Target, a stress responsive protein from Mycetocola zhujimingii: MNVPRSGQGPGSPDARMPLEGLMSPGRSRQNCFMTQQNVLHMVLVRWNSPLEQDELDQLTRAVGVLPERIPGILSIGSGPSSSPEGMERGFEWALAITFASETARDEYLPHPDHEPVKDLIGKWAAEVLVYDLNV

Starting design, an 83-residue minibinder: SFEALSYPEVLEEIEKLRALVKAGTAPDSVVAKLFHGLVKALEKKVRETEPGSPANEEIRRALAELEAEQKAFMDGVFDRAGF

Backbone model:
């Protein structure tokens, strides 16, 4: 509830009152914790053996089509580590996806268009580490 | 490592892998590495045989079967990981 009428009590009286009156209540939800439930889905992979360049390219292409085929992907990136620190602990490749919601992430996991990426990783991975966090 | 083996020797290693999977006692990464190595060994045998020959067809069937087993195993790994 916009109890304060933030524009009416605290000194934002003026021309903004008409604009304030036209804003939908859904706008105010962007300032609560519920509107901050994007999910960063991180997958780190250790390969059974180093990937050839054409294998890496195939994986990059499979990852690259995901945003147009699966709803709710706000951003995506993948590739080998570019860190100069050398602290990867053997993980050689990562995929990072920001989903619009936990629901979008949950629907992505079993999505049929996720399967090609999953199959390539399954062919080549020795180990996967998955870490999700709300952002 | 497995690519130097003869085809019968590769089949013996596949049977050992199947027993290891059934026993359930090895770390997932060890099993994943064994699947990968044996799949690559069978792929090499496919390339070394005449396309369409009976030997080539048998090896391709063994490869497809092993790939299906690898996929089933790795799907389980992914389900447990939340991938």
């Amino acid at each position: 509830m916009n109890v304060p009428r933030s524009g009416q009590g605290p000194g934002s009286p003026d021309a903004r009152m008409p604009l304030e009156g036209l804003m939908s209540p859904g706008r105010s939800r962007q300032n609560c914790f519920m509107t901050q439930q994007n999910v960063l889905h991180m997958v780190l992979v250790r390969w059974n053996s180093p990937l050839e360049q054409d294998e890496l390219d195939q994986l990059t292409r499979a990852v690259g089509v995901l945003p147009e085929r699966i709803p709710g992907i706000l951003s995506i990136g993948s590739g080998p580590s570019s860190s100069p620190e050398g602290m990867e602990r053997g993980f050689e490749w990562a995929l990072a996806i920001t989903f619009a919601s936990e629901t979008a992430r949950d629907e992505y996991l079993p999505h049929p268009d996720h399967e090609p990426v999953k199959d390539l990783i399954g062919k080549w991975a020795a180990e996967v580490l998955v870490y999700d966090l709300n952002v | 490592s497995f690519e130097a083996l003869s085809y019968p020797e590769v089949l013996e290693e596949i049977e050992k892998l199947r027993a290891l999977v059934k026993a359930g006692t090895a770390p997932d990464s060890v099993v994943a590495k064994l699947f990968h190595g044996l799949v690559k060994a069978l792929e090499k045998k496919v390339r070394e045989t005449e396309p369409g020959s009976p030997a080539n067809e048998e090896i391709r069937r063994a490869l497809a079967e092993l790939e299906a087993e690898q996929k089933a195993f790795m799907d389980g790994v992914f389900d447990r990981a939340g991938f």

The target site comprised a hydrophobic patch (V43, I121, V128, V130), a charged helical face (E115, K118, D119, K123) and a polar loop (N48, S49). All structures and outcomes described here are model predictions, not experimental results.

Initially, binder helix 2 placed A32 against target A126, hydrogen-bonded to the polar loop through K33 and H36, and paired E43 with target K123. On helix 3, Q70 hydrogen-bonded to the target K123 backbone, K71 formed salt bridges with target E115 and D119, and M74 rested on target G122. Binder F78 and the C-terminal F83 occupied the hydrophobic patch.

In the S29Q/H36Y/F83T variant, the predicted interaction with the target was weakened. On helix 2, Q29 remained peripheral, while Y36 exchanged histidine's hydrogen bonds for packing against target N48, S49 and W124. Terminal F83 had covered target V43, K118 and I121, whereas the small, polar threonine packed only against V130. That loss may have mattered, although the mutations were not separated here.

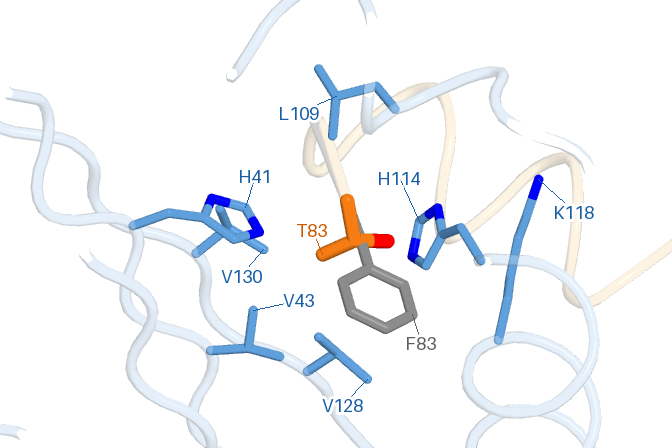
F83T beside target V43, K118 and V130, with the old side chain in gray, the new one in orange and target residues in blue. In every panel, a dashed line is a polar contact in that particular model; the text goes by what most predictions agree on, which may be fewer bonds.

A81G, compared with the running best (still the starting design), was predicted to reduce affinity sharply. A81 on helix 3 had only grazed target V128 and V130, yet the candidate could not be placed reliably on the target. Glycine's flexibility may have destabilized the end of the helix.

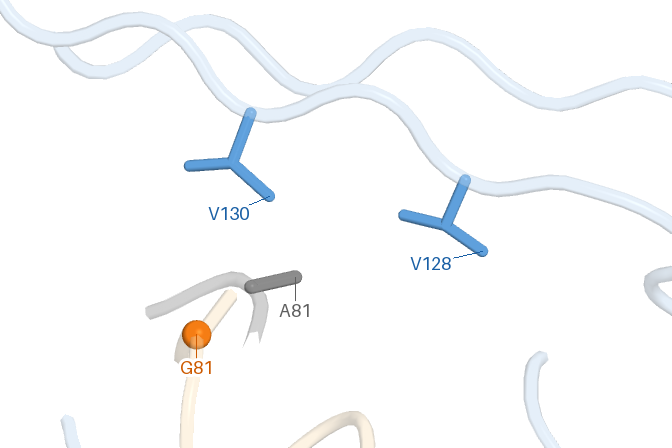
A81G with target V128 and V130.

For H36Y/M74W/F83I, predicted binding went down. Y36 again lay against the target loop, and W74 on helix 3 extended beyond target G122 to A125, A126 and V128. However, I83 gave up target V43, K118 and I121 for V130, and binder K33 lost its hydrogen bonds to target N48. The resemblance to threonine suggested that β-branched residues fit position 83 poorly.

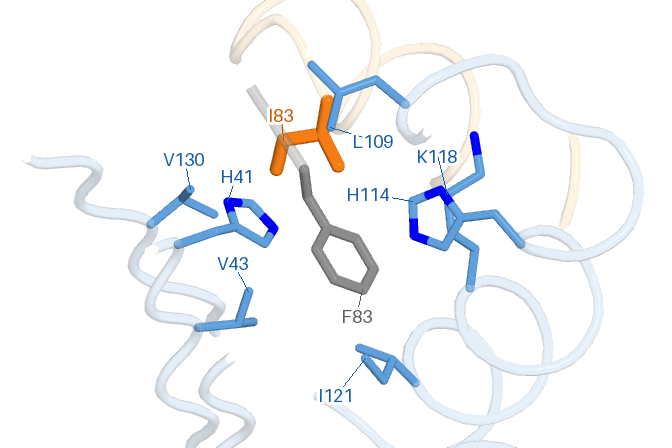
F83I with target V43, K118, I121 and V130.

In the H36Y variant, the modelled interaction was strengthened, and this candidate became the running best. Histidine had hydrogen-bonded to target S49 and the K123 backbone; tyrosine instead lay against N48 and S49. Covering this loop with a broad ring was apparently worth more than those bonds. The result also implicated the accompanying mutations in the earlier H36Y candidates.

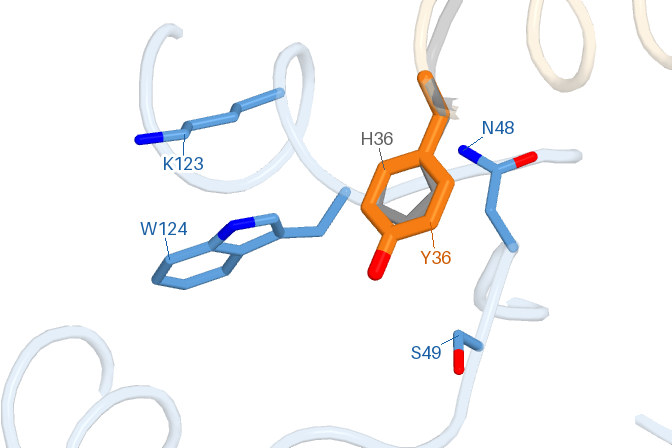
H36Y with target N48, S49, K123 and W124.

Y36L, compared with the running best, was predicted to reduce affinity greatly. Leucine kept target N48 but left S49 for K123 and W124, and binder A32 lost its packing against target A126. A shorter, branched side chain probably could not replace the flat ring.

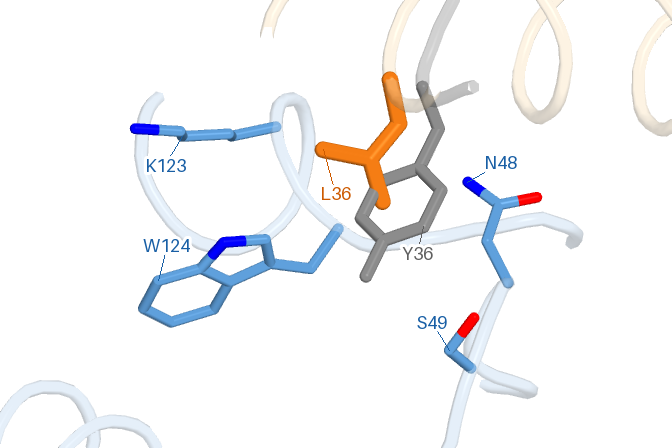
Y36L with target N48, S49, K123 and W124.

For F83M, computed binding went up, and the mutation was carried forward with H36Y. Methionine retained target V43 and I121, relinquished K118 and added V128 and V130. Its flexible, unbranched chain presumably followed the hydrophobic patch more closely than a rigid ring.

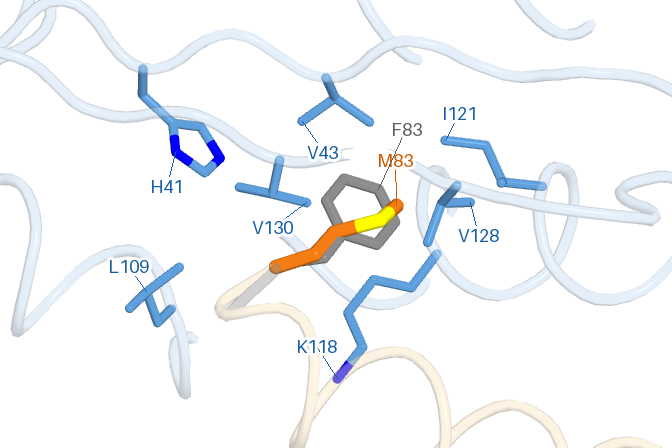
F83M with target V43, I121, V128 and V130.

In the F78H variant, the predicted interaction was greatly weakened. From helix 3, phenylalanine had contacted target K118, I121, G122 and V128; histidine kept only K118 and I121. Burying a polar ring on a largely nonpolar surface probably carried a desolvation cost.

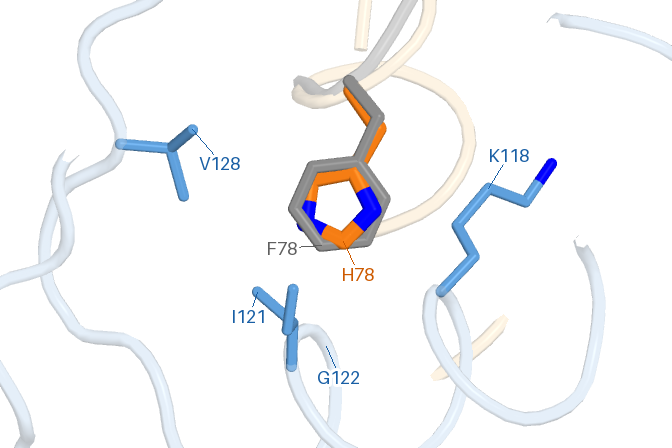
F78H with target K118, I121, G122 and V128.

G82V, compared with the running best, was predicted to lower affinity substantially. Neither residue made more than glancing target contact from the binder's terminal loop, but with valine the neighboring M83 lost target I121 and V128. Glycine may permit a backbone conformation that seats the methionine.

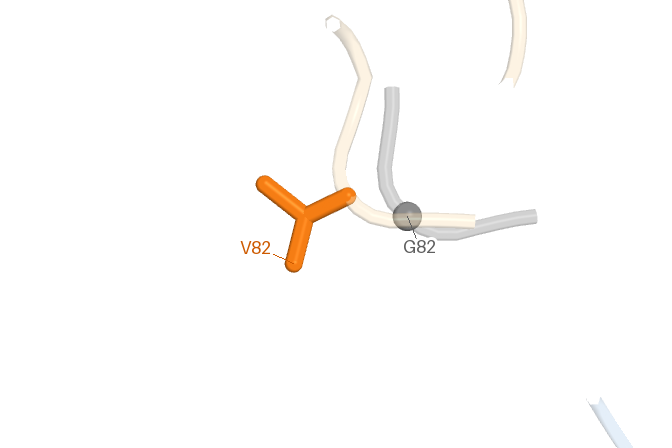
G82V, with no target residue near enough to be shown.

For G82F, predicted binding fell steeply. The ring packed against target V130, which glycine had only brushed, but binder M83 lost target V43 and I121, and binder A32 lost target A126. The new contact seemed to come at the expense of more valuable ones.

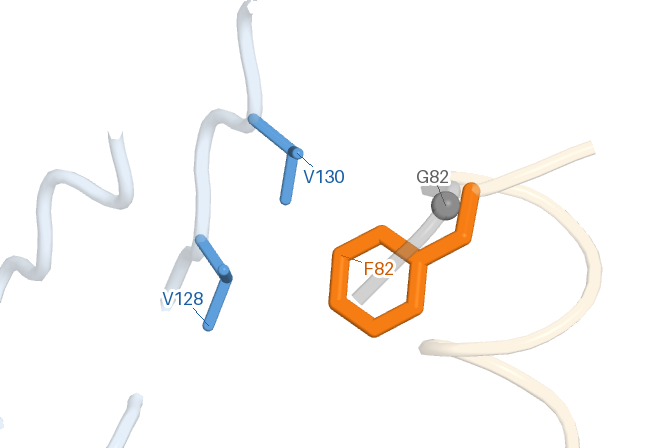
G82F with target V128 and V130.

In the Y36Q/M74H/A81W variant, the computed interaction was severely weakened. The replaced residues had packed against target N48 and S49, G122, and V130, respectively. No reliable binding geometry emerged, so the loss could not be traced to any one mutation.

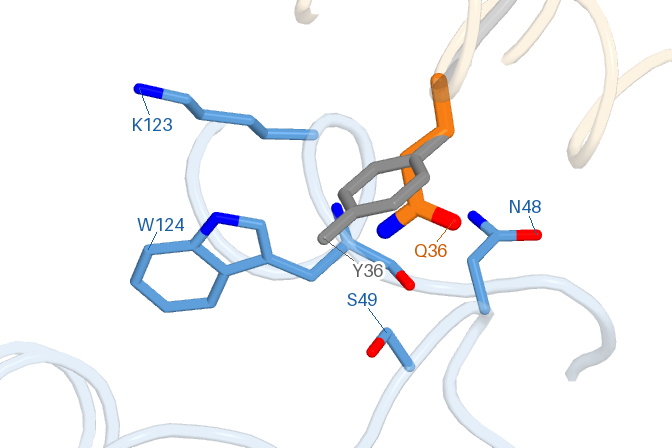
Y36Q, superimposed on the earlier design's pose, with target N48, S49, K123 and W124.

L5D/G76P/M83F, compared with the running best, was predicted to reduce affinity markedly. Binder positions 5 (in a loop) and 76 (in helix 3) had no persistent target contact before or after. Restoring F83 regained target K118 but surrendered V128 and V130, undoing an earlier improvement. Proline, which lacks a backbone amide hydrogen, may also have distorted the helix.

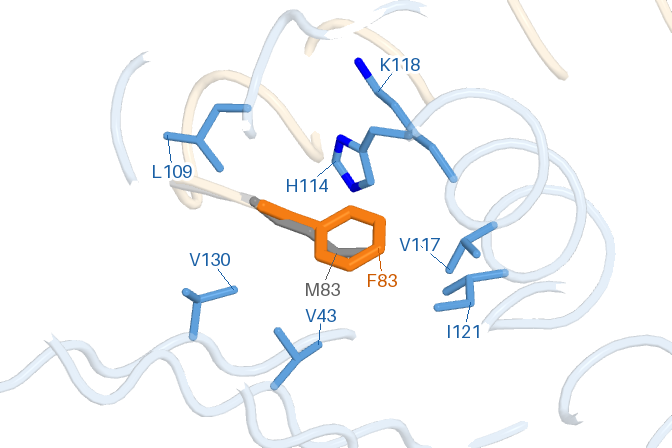
M83F with target V43, K118, I121 and V130.

For Y36S, modelled binding dropped sharply. Serine hydrogen-bonded to target N48 and the K123 backbone but no longer covered S49, and binder M83 lost target V128. As with histidine, polar bonds appeared not to match tyrosine's packing.

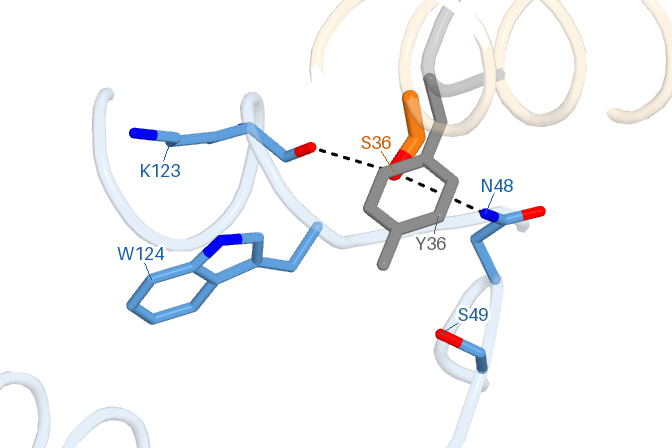
Y36S with target N48, S49, K123 and W124.

In the G82N variant, the predicted interaction was weakened. Like glycine, asparagine only skirted target H41, L109 and V130, while binder M83 gained target K118, so the contacts did not explain the decline. Asparagine tolerates glycine-like backbone angles relatively well, perhaps explaining why it cost less than valine or phenylalanine.

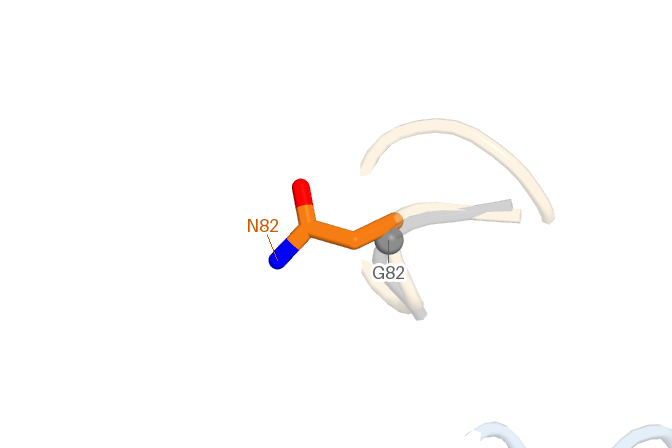
G82N, with no target residue near enough to be shown.

D75S, compared with the running best, was predicted to roughly preserve affinity and was not adopted. Serine removed a negative charge from helix 3 near target E115 and D119, but binder K71 lost its salt bridge to target E115. The two effects may have cancelled.

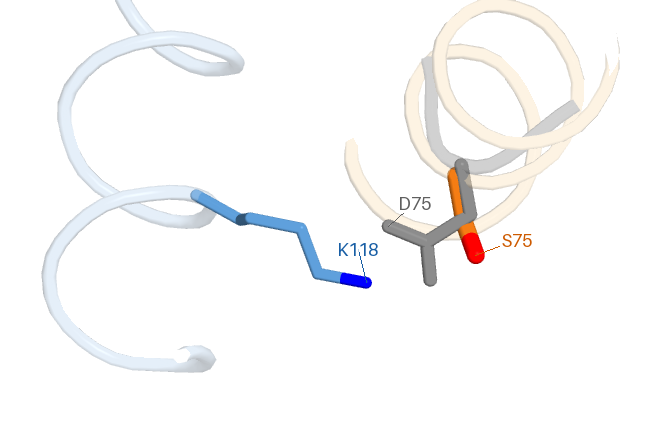
D75S with target K118.

For Q70R/D75S/V77I, all on helix 3, predicted binding went down. R70 moved the hydrogen bond from the backbone of target K123 to that of G122, I77 stayed marginal to target V128, and binder K71 again lost target E115. Because D75S alone was neutral, Q70R, V77I or their combination with it was probably responsible.

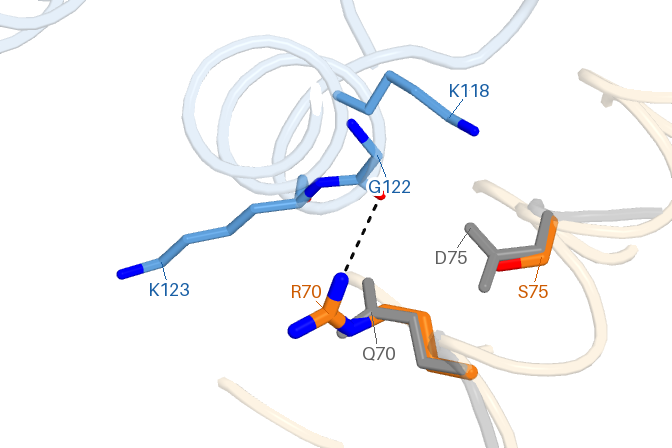
Q70R and D75S with target K118, G122 and K123.

In the D28E variant, the modelled interaction was essentially preserved, and the running best was unchanged. Both acids on helix 2 only grazed target A126, consistent with a conservative change at the interface rim.

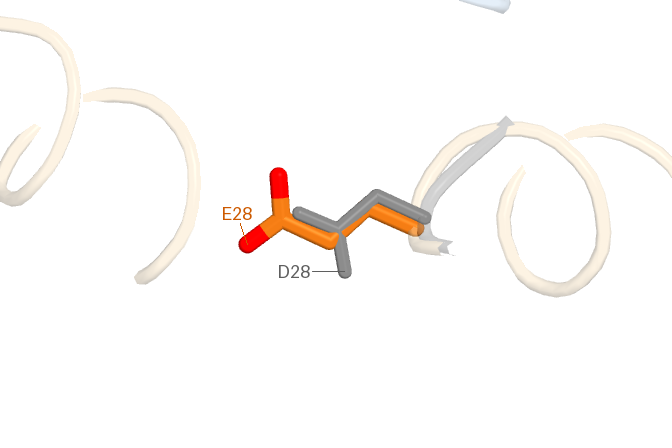
D28E, with no target residue near enough to be shown.

P27E/K33N/F78L, compared with the running best, was predicted to enhance affinity, and all three mutations were retained. Binder loop position 27 stayed outside the interface. K33 had by then only slight contact with target N48, whereas N33 made two hydrogen bonds to it. L78 kept target K118, I121 and V128 while releasing G122 and, unlike histidine, remained nonpolar. Target K118 also gained packing from binder D75 and a salt bridge from binder D79, although binder M83 lost target V128. No mutation could be credited individually.

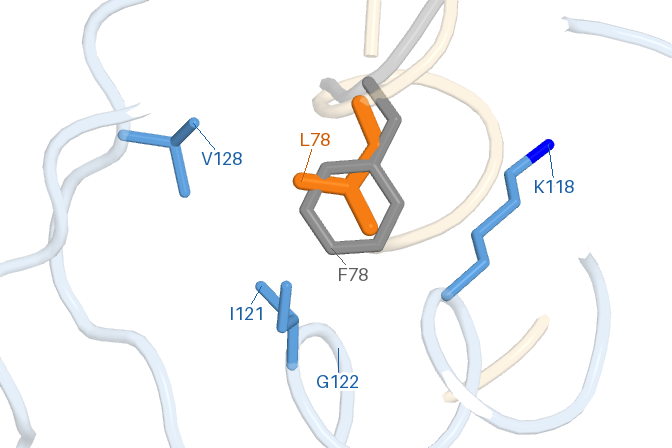
F78L with target K118, I121, G122 and V128.

The best design overall, P27E/K33N/H36Y/F78L/F83M, had a confidently modelled interface and was predicted to bind far better than the starting design.

Final sequence: SFEALSYPEVLEEIEKLRALVKAGTAEDSVVANLFYGLVKALEKKVRETEPGSPANEEIRRALAELEAEQKAFMDGVLDRAGM

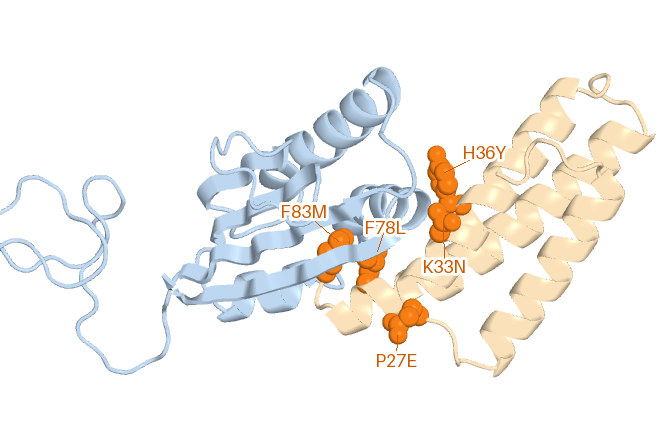
The final complex, with the target in pale blue, the binder in pale orange and side chains differing from the start as orange spheres.

Against this target, the predictions favored a binder anchored in two places. At the target's N48/S49 loop, they favored tyrosine at binder position 36, accompanied in the best design by a hydrogen-bonding N33. At the hydrophobic patch, they favored flexible methionine at binder position 83, glycine before it, and nonpolar leucine or phenylalanine at 78. Along the target helix, the best design used binder Q70 to bond the K123 backbone and binder M74 to cover G122, and paired binder K71 with target E115 and D119 and binder D79 with target K118.

The predictions disfavored leucine or serine at binder position 36, histidine at 78, glycine at 81 and every tested replacement of G82. Threonine or isoleucine at 83 and proline within helix 3 were also suspect, although they were seen only alongside other mutations.